Our starting design is an antibody Fv that sits against a polyketide cyclase/dehydrase from Alishewanella, with its heavy chain making most of the contact.

The target: MPLVNYRVKVHASANKLWDMMLDKMRRPDKYVPGIVRVAILREHSANCIEREMETAQGKVIRELIVAEPLTLTVIFKSYQDEVYSGFVTNTIFEEDDGVYLDYTLNWTLKPGKSAAQPDSFWQETIKNAVLHAKQLAES

The starting design: VH: EVQLVQSGAEVKKPGSSVKVSCKASGYNITFYYMHWVRQAPGQGLEWIGEILPLVDTINYNQKFKDRATLTVDKSTSTAYMELSSLRSEDTAVYYCARSLPGFYDITGFDIWGQGTLVTVSS VL: DIQMTQSPSSVSASVGDRVTITCKASQGINSNRAWYQQKPGKSPKLLIYAGDKLQSGVPSRFSDSGSGTDFTLTISSLQPEDFATYFCQQYYERPYTFGGGTKVEIK

This is the structural model for those sequences.
């Protein structure tokens, strides 16, 4: 039942980082290693889509994604996962000393399912993902 | 094409060190784990450790922690494994192999180098 | 450390035979497992990962089945190019560990 997050300072403007987060929701192949195909299944609005993507290893992932510009948050819900239910958020925080990016994963095991990964796996995954986004934003 | 090409065979004396290189091409080495695995003659596979260059994460098998050093030179797309205080039982073929740090996908070691024979003898 | 116990250590078989190789983990590893094929003088080749998913370019005669701590690699109809040594692996928990190997030999 992983509830993990990682927050890091990003040496880029909040506007640049937000534009990247919006681009990532439509083009995860540019931001997430190992994504080889992306399809927008439905566009409910400019800020609300259903997306399918495929990994280099052949896994297909379908998510309902909502971007909320007033909170600088993008929320991702996988709606066909066999093991977990829950969400991931990408949130930008503007603080006195700079701009921060937070990824939070909040999942619960579905009834009768066992944890797919050890707790440390999700901590490492979220940390690596946010640091990857930081590197792209600062380049 | 994605490829890992390792340095050539080495003959070493006990007590010395060896540094094996693994050059990656066809992908960005920064975003993938690089693993090192060895295989003694006629034996199975033994994981030495891994490095993720993006965040400078290095994990060693405790058996090798005091003797192995993993590094990456991002500018040349080359990973290195150095093993010190060599003994005859370190005679093995040493492989590099990559894996994707999974969020959406759980992966094995999908690309391997050709292997580097290290022979430790007096 | 998670121990991976692989059996048998060798099997003699003919082209067309069904071959099964068993691997047992000392604790649950879920889908964080893989199978590798290794021919003499060559590096290992990934066959199956994430439980039962075939690596790209691997023939469908290779499959994984099982759950919890016990799982098997099946070659449904052995081909001449399948004579090799096979290793299971867990990547659930560090250090990552491999089974001792199963040599599939021509009968």
């Amino acid at each position: 039942m992983p509830l993990v997050n990682y927050r890091v300072k990003v040496h880029a403007s909040a506007n640049k980082l937000w534009d990247m987060m919006l681009d990532k929701m439509r083009r995860p192949d540019k931001y997430v290693p190992g994504i080889v195909r992306v399809a927008i299944l439905r566009e409910h609005s400019a800020n609300c889509i259903e997306r399918e993507m495929e990994t280099a290893q052949g896994k297909v992932i379908r998510e309902l994604i909502v971007a909320e510009p007033l909170t600088l948050t993008v929320i991702f819900k996988s709606y066909q996962d066999e093991v977990y239910s829950g969400f991931v958020t990408n949130t930008i925080f503007e603080e006195d000393d700079g701009v921060y990016l937070d990824y939070t994963l909040n999942w619960t095991l579905k009834p009768g399912k066992s944890a797919a990964q050890p707790d440390s796996f999700w901590q490492e995954t979220i940390k690596n993902a946010v640091l990857h986004a930081k590197q792209l934003a600062e380049s | 094409e994605v490829q890992l090409v390792q340095s050539g065979a080495e003959v070493k004396k006990p007590g010395s060190s060896v540094k094996v290189s693994c050059k990656a091409s066809g992908y960005n080495i920064t975003f993938y784990y690089m693993h090192w695995v060895r295989q003694a003659p006629g034996q199975g596979l033994e994981w030495i450790g891994e490095i993720l260059p993006l965040v400078d994460t290095i994990n060693y098998n405790q058996k090798f922690k005091d003797r192995a050093t993993l590094t990456v030179d991002k500018s040349t797309s080359t990973a290195y494994m150095e093993l010190s205080s060599l003994r005859s039982e370190d005679t093995a073929v040493y492989y590099c192999a990559r894996s994707l740090p999974g969020f959406y996908d759980i992966t094995g070691f999908d690309i391997w180098g050709q292997g580097t024979l290290v022979t430790v003898s007096s | 450390d998670i121990q991976m116990t692989q059996s048998p250590s060798s099997v003699s078989a003919s082209v067309g035979d069904r071959v099964t190789i068993t691997c047992k983990a000392s604790q649950g590893i879920n889908s964080n497992r893989a199978w590798y094929q290794q021919k003499p003088g060559k590096s290992p080749k990934l066959l199956i990962y994430a439980g039962d998913k075939l690596q790209s370019g691997v023939p469908s005669r290779f499959s994984d089945s099982g759950s919890g701590t016990d799982f098997t690699l099946t070659i449904s109809s052995l081909q001449p190019e399948d004579f090799a040594t096979y290793f299971c692996q867990q990547y659930y928990e560090r250090p990552y560990t491999f089974g001792g190997g199963t040599k599939v030999e021509i009968k």

Numbering runs sequentially along each chain, without an antibody numbering scheme. Every structure and effect I describe is computed, and none has been confirmed by experiment.

Heavy-chain CDR-H3 puts F103 and Y104 against a largely hydrophobic patch that includes target V32, I35, M53, I61 and I126. CDR-H2 lies along the target helix carrying N128, L131 and H132. Light-chain N30, N32 and Y92 meet the target loop from A115 to P118, and light-chain R94 pairs with target E124. Each variant is compared with its parent, the best design up to that point.

## Light-chain R94K

In the light-chain R94K variant, the binder's predicted hold on the target is much stronger. Lysine keeps the salt bridge to target E124, but the pose shifts. Heavy-chain L54 gains a backbone hydrogen bond to target Q135, and heavy-chain V55 settles against target N128 and H132, while a few packing contacts elsewhere disappear. Perhaps the shorter cation lets CDR-H2 seat better on the helix. We carry R94K forward.

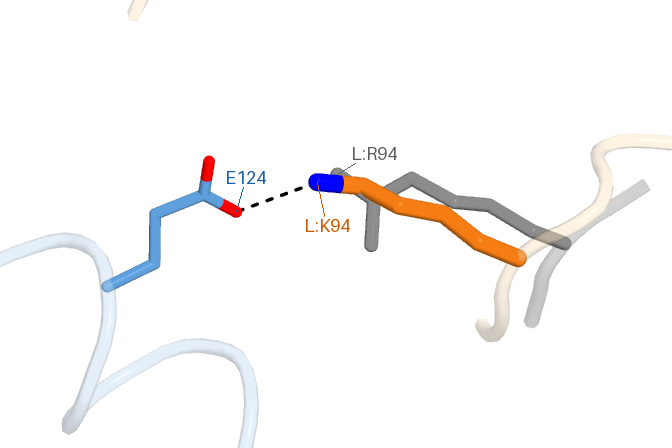
Light-chain R94K beside target E124, with the old side chain gray, the new one orange and the target blue. Dashes in these pictures mark polar contacts in a single prediction; the text follows the consensus of the predictions, so the two can differ.

## Heavy-chain F31I+L52D

The heavy-chain F31I+L52D variant shows far poorer predicted binding. Position 31 only grazes the target with either residue. Aspartate at 52 gives up leucine's packing against target N128, heavy-chain V55 loses that partner too, and heavy-chain Y33 loses its hydrogen bond to target E124. I suspect the aspartate, though the pair doesn't isolate it.

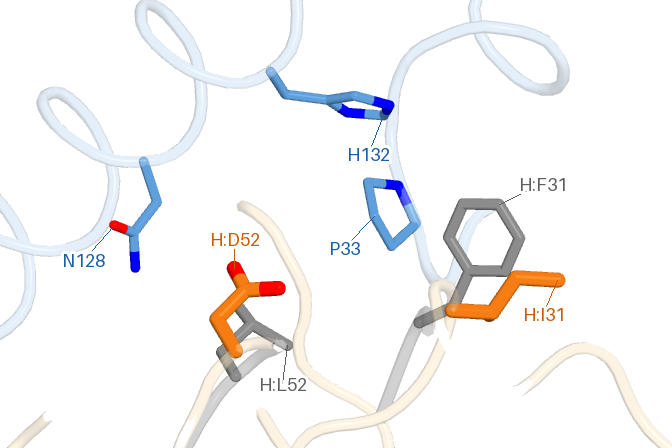
Heavy-chain F31I+L52D with target P33, N128 and H132.

## Heavy-chain L52F+L54I

Our model suggests that heavy-chain L52F+L54I hinders recognition of the target. The new residues still meet target N128 and H132, respectively, but the backbone bond from position 54 to target Q135 is gone. Farther off, heavy-chain Y104 loses target Q117 and W122. A bulkier ring and a beta-branched neighbor may alter how the antibody sits.

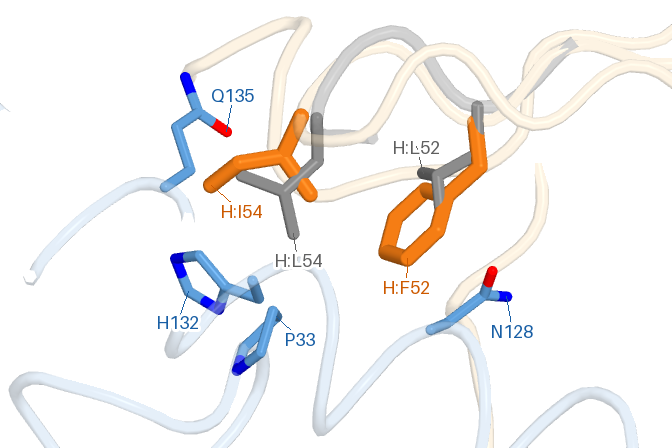
Heavy-chain L52F+L54I with target N128, H132 and Q135.

## Heavy-chain F103L+Y104D

My expectation from the model is that heavy-chain F103L+Y104D leaves binding about unchanged. Leucine keeps target I61 and adds target I35 and T55. Aspartate gives up tyrosine's packing against target I61 and W107 but forms a salt bridge with target K59. These gains may offset the lost ring, and we keep the parent.

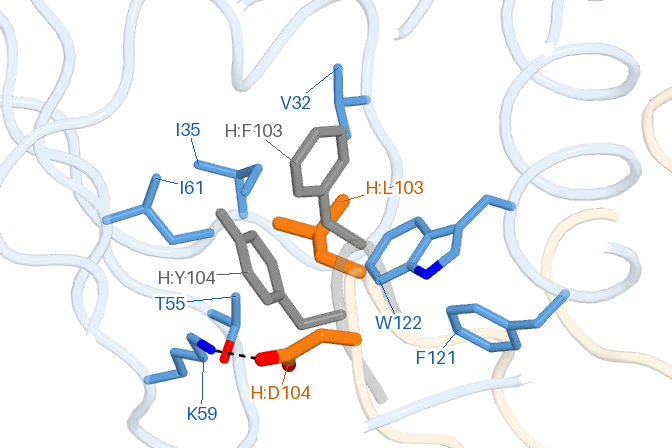
Heavy-chain F103L+Y104D among target I35, T55, K59, I61 and W122.

## Heavy-chain L54F+Y104F

With the parent as the baseline, heavy-chain L54F+Y104F sharply lowers predicted affinity. Both phenylalanines keep the old packing partners, yet the backbone hydrogen bonds to target Q135 and Q117 vanish. Since a side-chain swap leaves the backbone atoms available, this points to a change in loop placement, from either mutation or both.

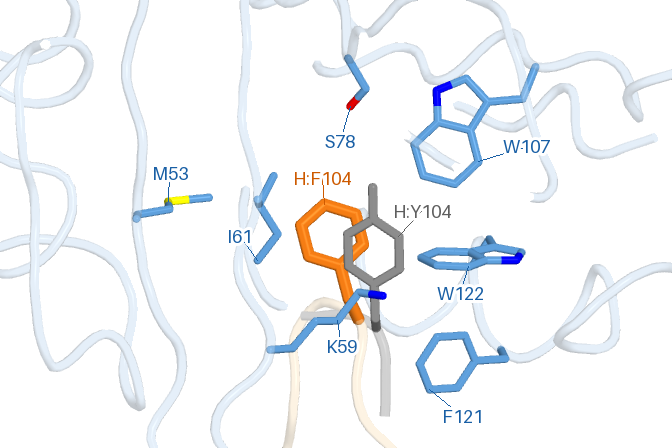
Heavy-chain Y104F among target K59, I61, W107 and W122.

## Heavy-chain L54I+T57S

In the heavy-chain L54I+T57S variant, the modelled hold is much weaker. Isoleucine packs against target Q135 instead of H132 and lacks the backbone bond. Serine retains a hydroxyl but fails to make threonine's hydrogen bond to target N128, and heavy-chain N59 lets go of target E124. A few new contacts elsewhere apparently cannot repay these losses along the helix.

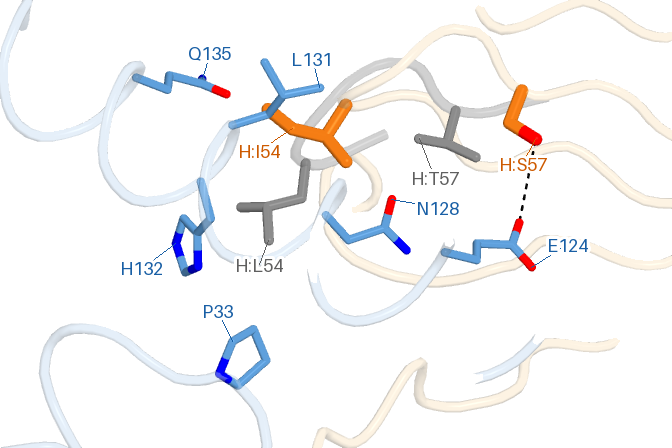
Heavy-chain L54I+T57S with target E124, N128, H132 and Q135.

## Heavy-chain T57S + light-chain K94F

The variant with heavy-chain T57S + light-chain K94F shows far poorer computed binding. In the parent, these positions bond to target N128 and E124. Here the model cannot place the antibody reliably, so I have no new contacts to describe. Phenylalanine cannot form a salt bridge, which plausibly contributes.

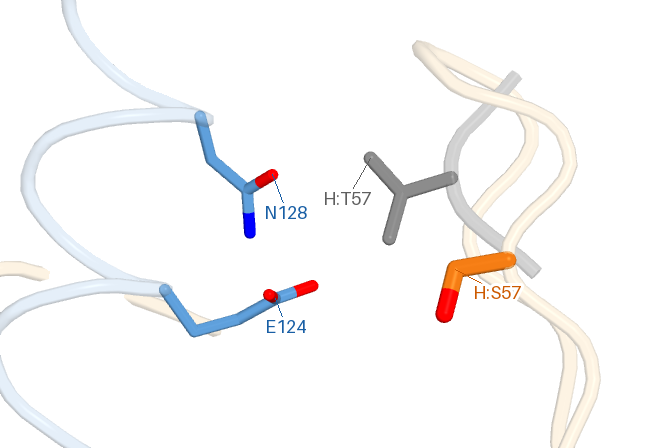
Heavy-chain T57S with target E124 and N128.

## Heavy-chain F31Y

Our model suggests that heavy-chain F31Y has little effect on recognition. Phenylalanine only brushes target P33 and H132, whereas tyrosine rests against the proline. That extra packing seems to be worth little, and the parent stays.

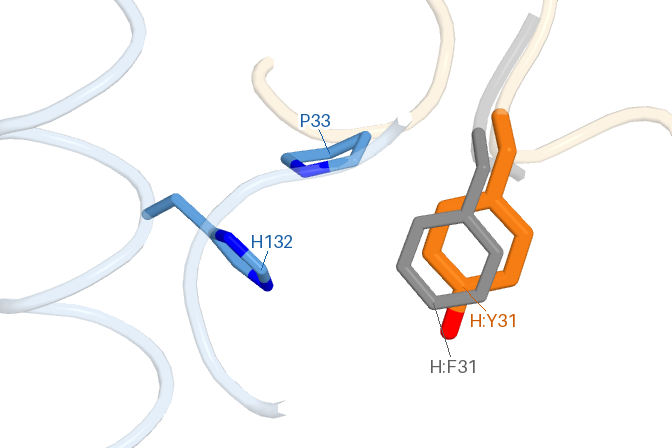
Heavy-chain F31Y near target P33 and H132.

## Heavy-chain G102N+F103Y

I expect heavy-chain G102N+F103Y to leave binding roughly where it is. Asparagine packs against target F121, which glycine hardly reaches, and makes a backbone hydrogen bond to target T125. Tyrosine trades target I61 for V32, P33, T125 and A129. Meanwhile, hydrogen bonds to target A116 and Q117 are lost, so the changes may cancel.

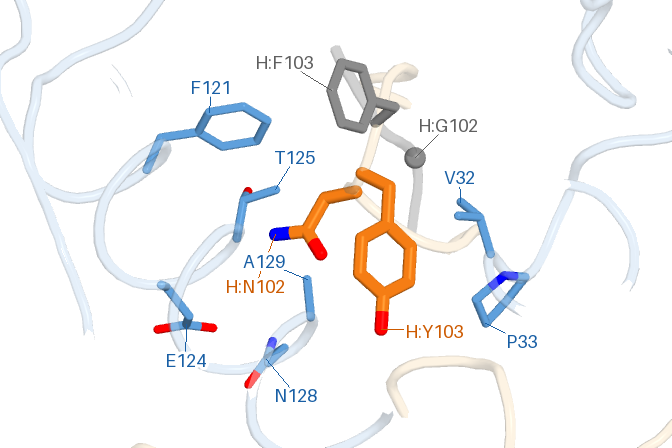
Heavy-chain G102N+F103Y among target V32, P33, F121, T125 and A129.

## Heavy-chain Y33W+N59D

Relative to the parent, heavy-chain Y33W+N59D greatly lowers computed affinity. The original tyrosine hydrogen-bonds to target E124 and N128, and the asparagine bonds to that same glutamate. Tryptophan merely leans on the glutamate, and aspartate makes no lasting contact, possibly because the like charges repel. Heavy-chain L54 and V55 also lose contacts with the helix.

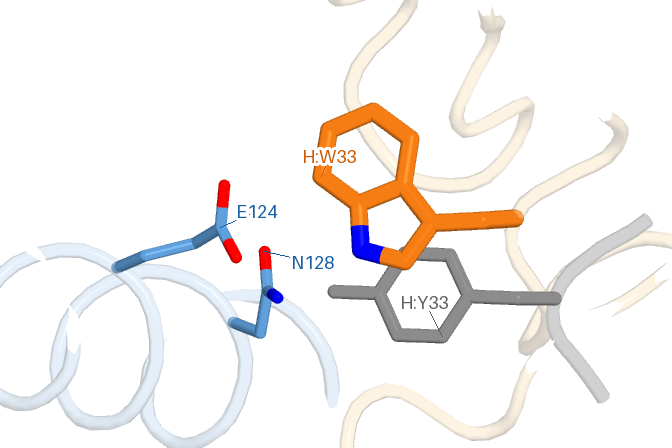
Heavy-chain Y33W with target E124 and N128.

## Heavy-chain F31K+P53A

In the heavy-chain F31K+P53A variant, the predicted hold is stronger. Lysine only skims target P33, much as phenylalanine does, and neither residue at 53 has a steady target partner. The contacts don't explain this gain, although removing a proline might relax CDR-H2. Both mutations join the parent.

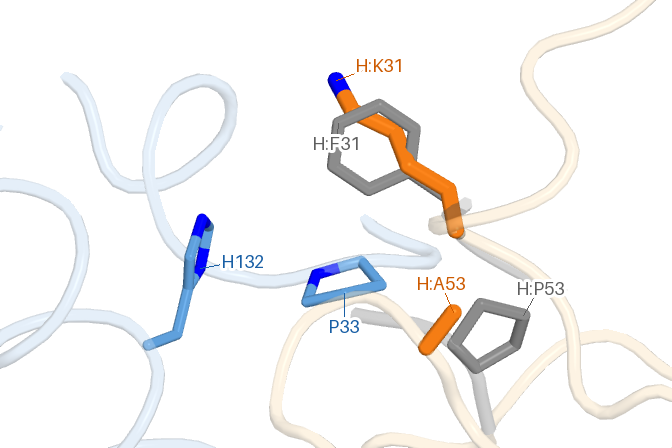
Heavy-chain F31K+P53A with target P33 and H132.

## Heavy-chain V55I

The heavy-chain V55I variant shows much poorer predicted binding. Like valine, isoleucine packs against target N128, L131 and H132, but nearby heavy-chain T57 loses its hydrogen bond to target N128. The only chemical difference is one methylene group, so I infer a tight fit where added bulk disturbs a neighbor.

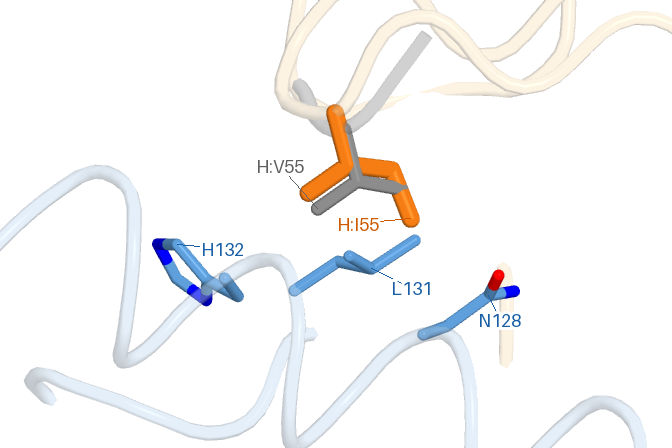
Heavy-chain V55I against target N128, L131 and H132.

## Heavy-chain Y33H+Y104K

Our model suggests that heavy-chain Y33H+Y104K severely hinders recognition. Lysine at 104 keeps the packing against target K59, I61, W107 and W122, and replaces a hydrogen bond to target D81 with a salt bridge. The shorter histidine at 33 loses the bonds to target E124 and N128. That looks the likelier cause, echoing Y33W, though neither substitution is tested alone.

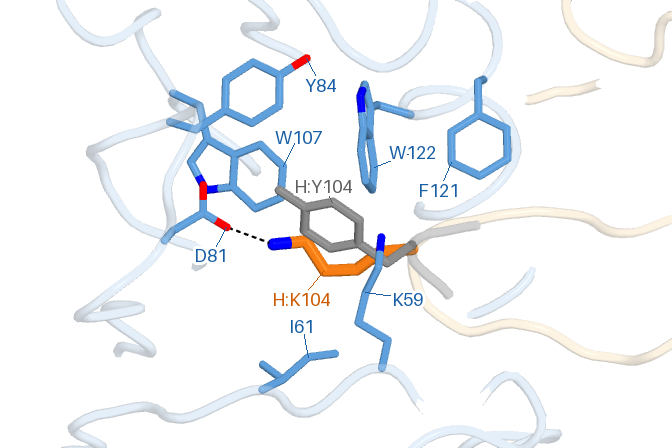
Heavy-chain Y104K among target K59, I61, D81, W107 and W122.

## Heavy-chain T57G

My prediction is that heavy-chain T57G weakens binding. Glycine has no hydroxyl to offer target N128, and the bond from heavy-chain N59 to target E124 goes as well. Threonine seems to support its neighbors, perhaps through its branched shape, since the serine in L54I+T57S also fails to preserve these bonds.

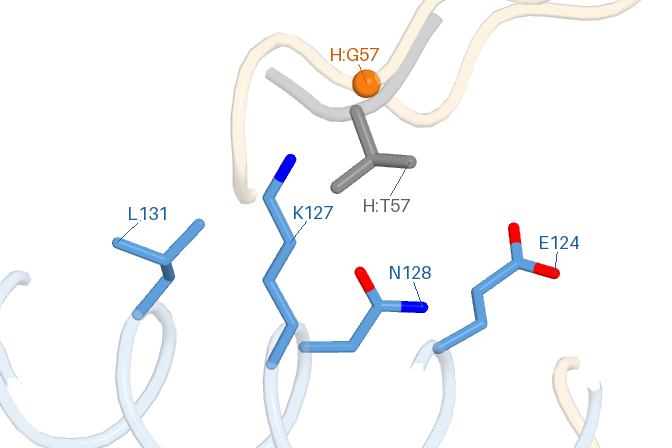
Heavy-chain T57G near target E124, K127, N128 and L131.

## Heavy-chain F103W+I106T

With the parent as the baseline, heavy-chain F103W+I106T raises predicted affinity. In this parent, phenylalanine touches target V32, I35, M53, I61 and T125, while tryptophan settles on target V32, T125 and I126. Threonine keeps target F121 but releases Q117, and heavy-chain Y104 gains target A116. A larger ring with a smaller residue nearby may suit the surface better, but I can't divide the credit. We carry both forward.

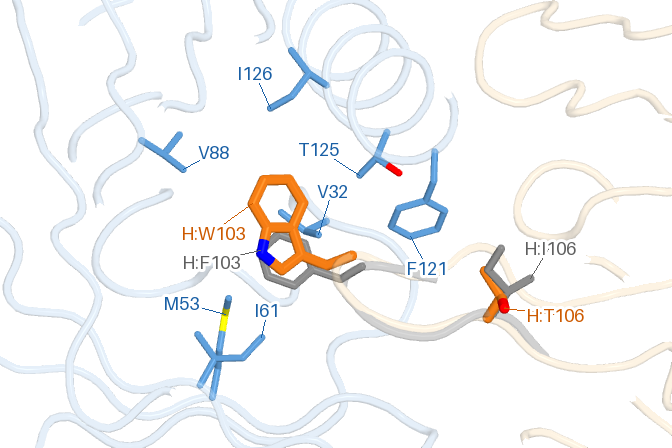
Heavy-chain F103W+I106T among target V32, F121, T125 and I126.

## Heavy-chain W103L+T106D

In the heavy-chain W103L+T106D variant, the computed hold is weaker. Leucine meets target V32 and I35 but no longer reaches T125 or I126, and aspartate puts a charge against the ring of target F121. Heavy-chain Y104 also loses target Y84, A116 and Q117, suggesting that the disturbance spreads through the loop.

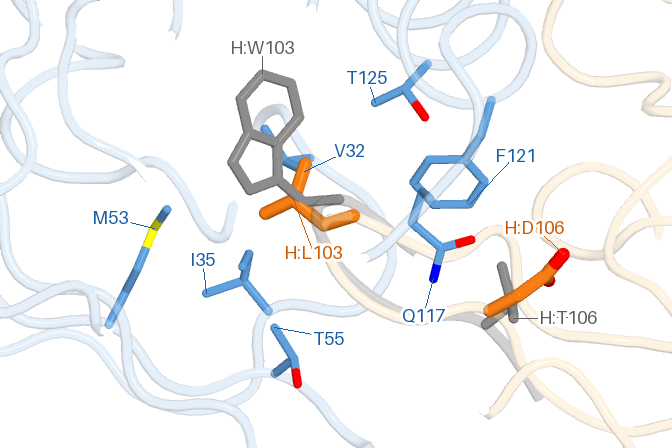
Heavy-chain W103L+T106D among target V32, I35, F121 and T125.

## Heavy-chain V55T + light-chain Y92W

The variant with heavy-chain V55T + light-chain Y92W shows essentially unchanged predicted binding. Threonine, about the size of valine, keeps its packing and adds a hydrogen bond to target N128. Tryptophan keeps target Q117 and P118 and adds A116. The extra contacts bring no evident benefit, so neither mutation is kept.

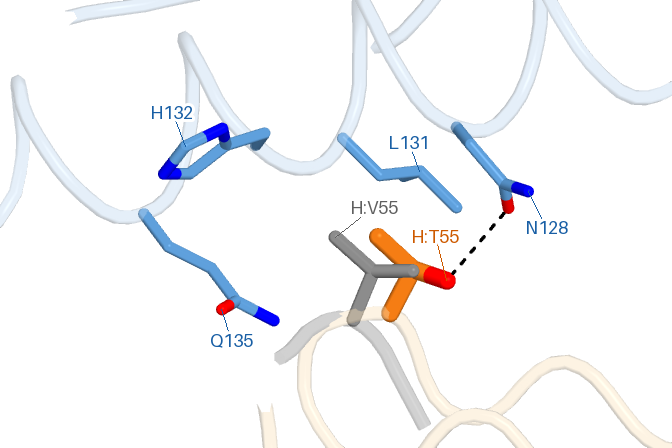
Heavy-chain V55T with target N128, L131, H132 and Q135.

## What this target wants

The best design overall carries light-chain R94K and heavy-chain F31K+P53A+F103W+I106T. It is predicted to bind far better than the start, with a confidently modelled interface.

Its sequence: VH: EVQLVQSGAEVKKPGSSVKVSCKASGYNITKYYMHWVRQAPGQGLEWIGEILALVDTINYNQKFKDRATLTVDKSTSTAYMELSSLRSEDTAVYYCARSLPGWYDTTGFDIWGQGTLVTVSS VL: DIQMTQSPSSVSASVGDRVTITCKASQGINSNRAWYQQKPGKSPKLLIYAGDKLQSGVPSRFSDSGSGTDFTLTISSLQPEDFATYFCQQYYEKPYTFGGGTKVEIK

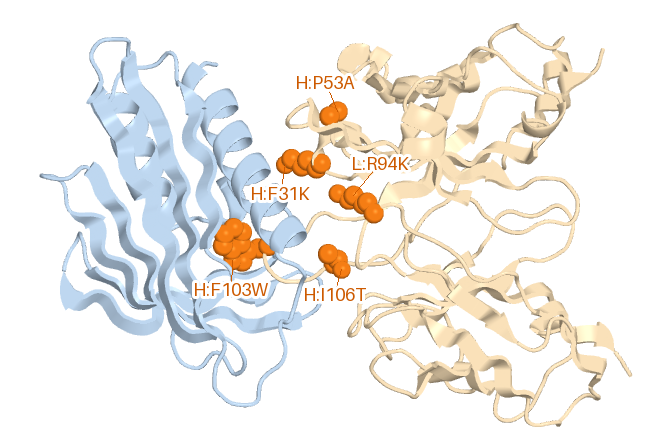
The final complex, with the target pale blue, the binder pale orange and side chains that differ from the start as orange spheres.

The predictions favor precise polar partners for target E124 and N128: lysine at light-chain 94, together with heavy-chain Y33, T57 and N59. Farther along that helix, they favor leucine at heavy-chain 54, meeting target H132 and Q135, and a valine-sized residue at heavy-chain 55.

CDR-H3 appears more tolerant. The preferred combination puts heavy-chain W103 against target V32, T125 and I126, and heavy-chain T106 against target F121. Heavy-chain Y104 packs among target I61, W107 and W122, while light-chain N30, N32 and Y92 hold the target loop from A115 to P118.

The predictions argue against extra bulk at heavy-chain 55 and against trimming heavy-chain T57. Less directly, since the evidence comes from paired mutations, they disfavor replacing heavy-chain Y33, L52 or L54, adding an acid near target E124, or removing the positive charge that faces it. Above all, they favor keeping the hydrogen bonds along the helix over simply adding contacts.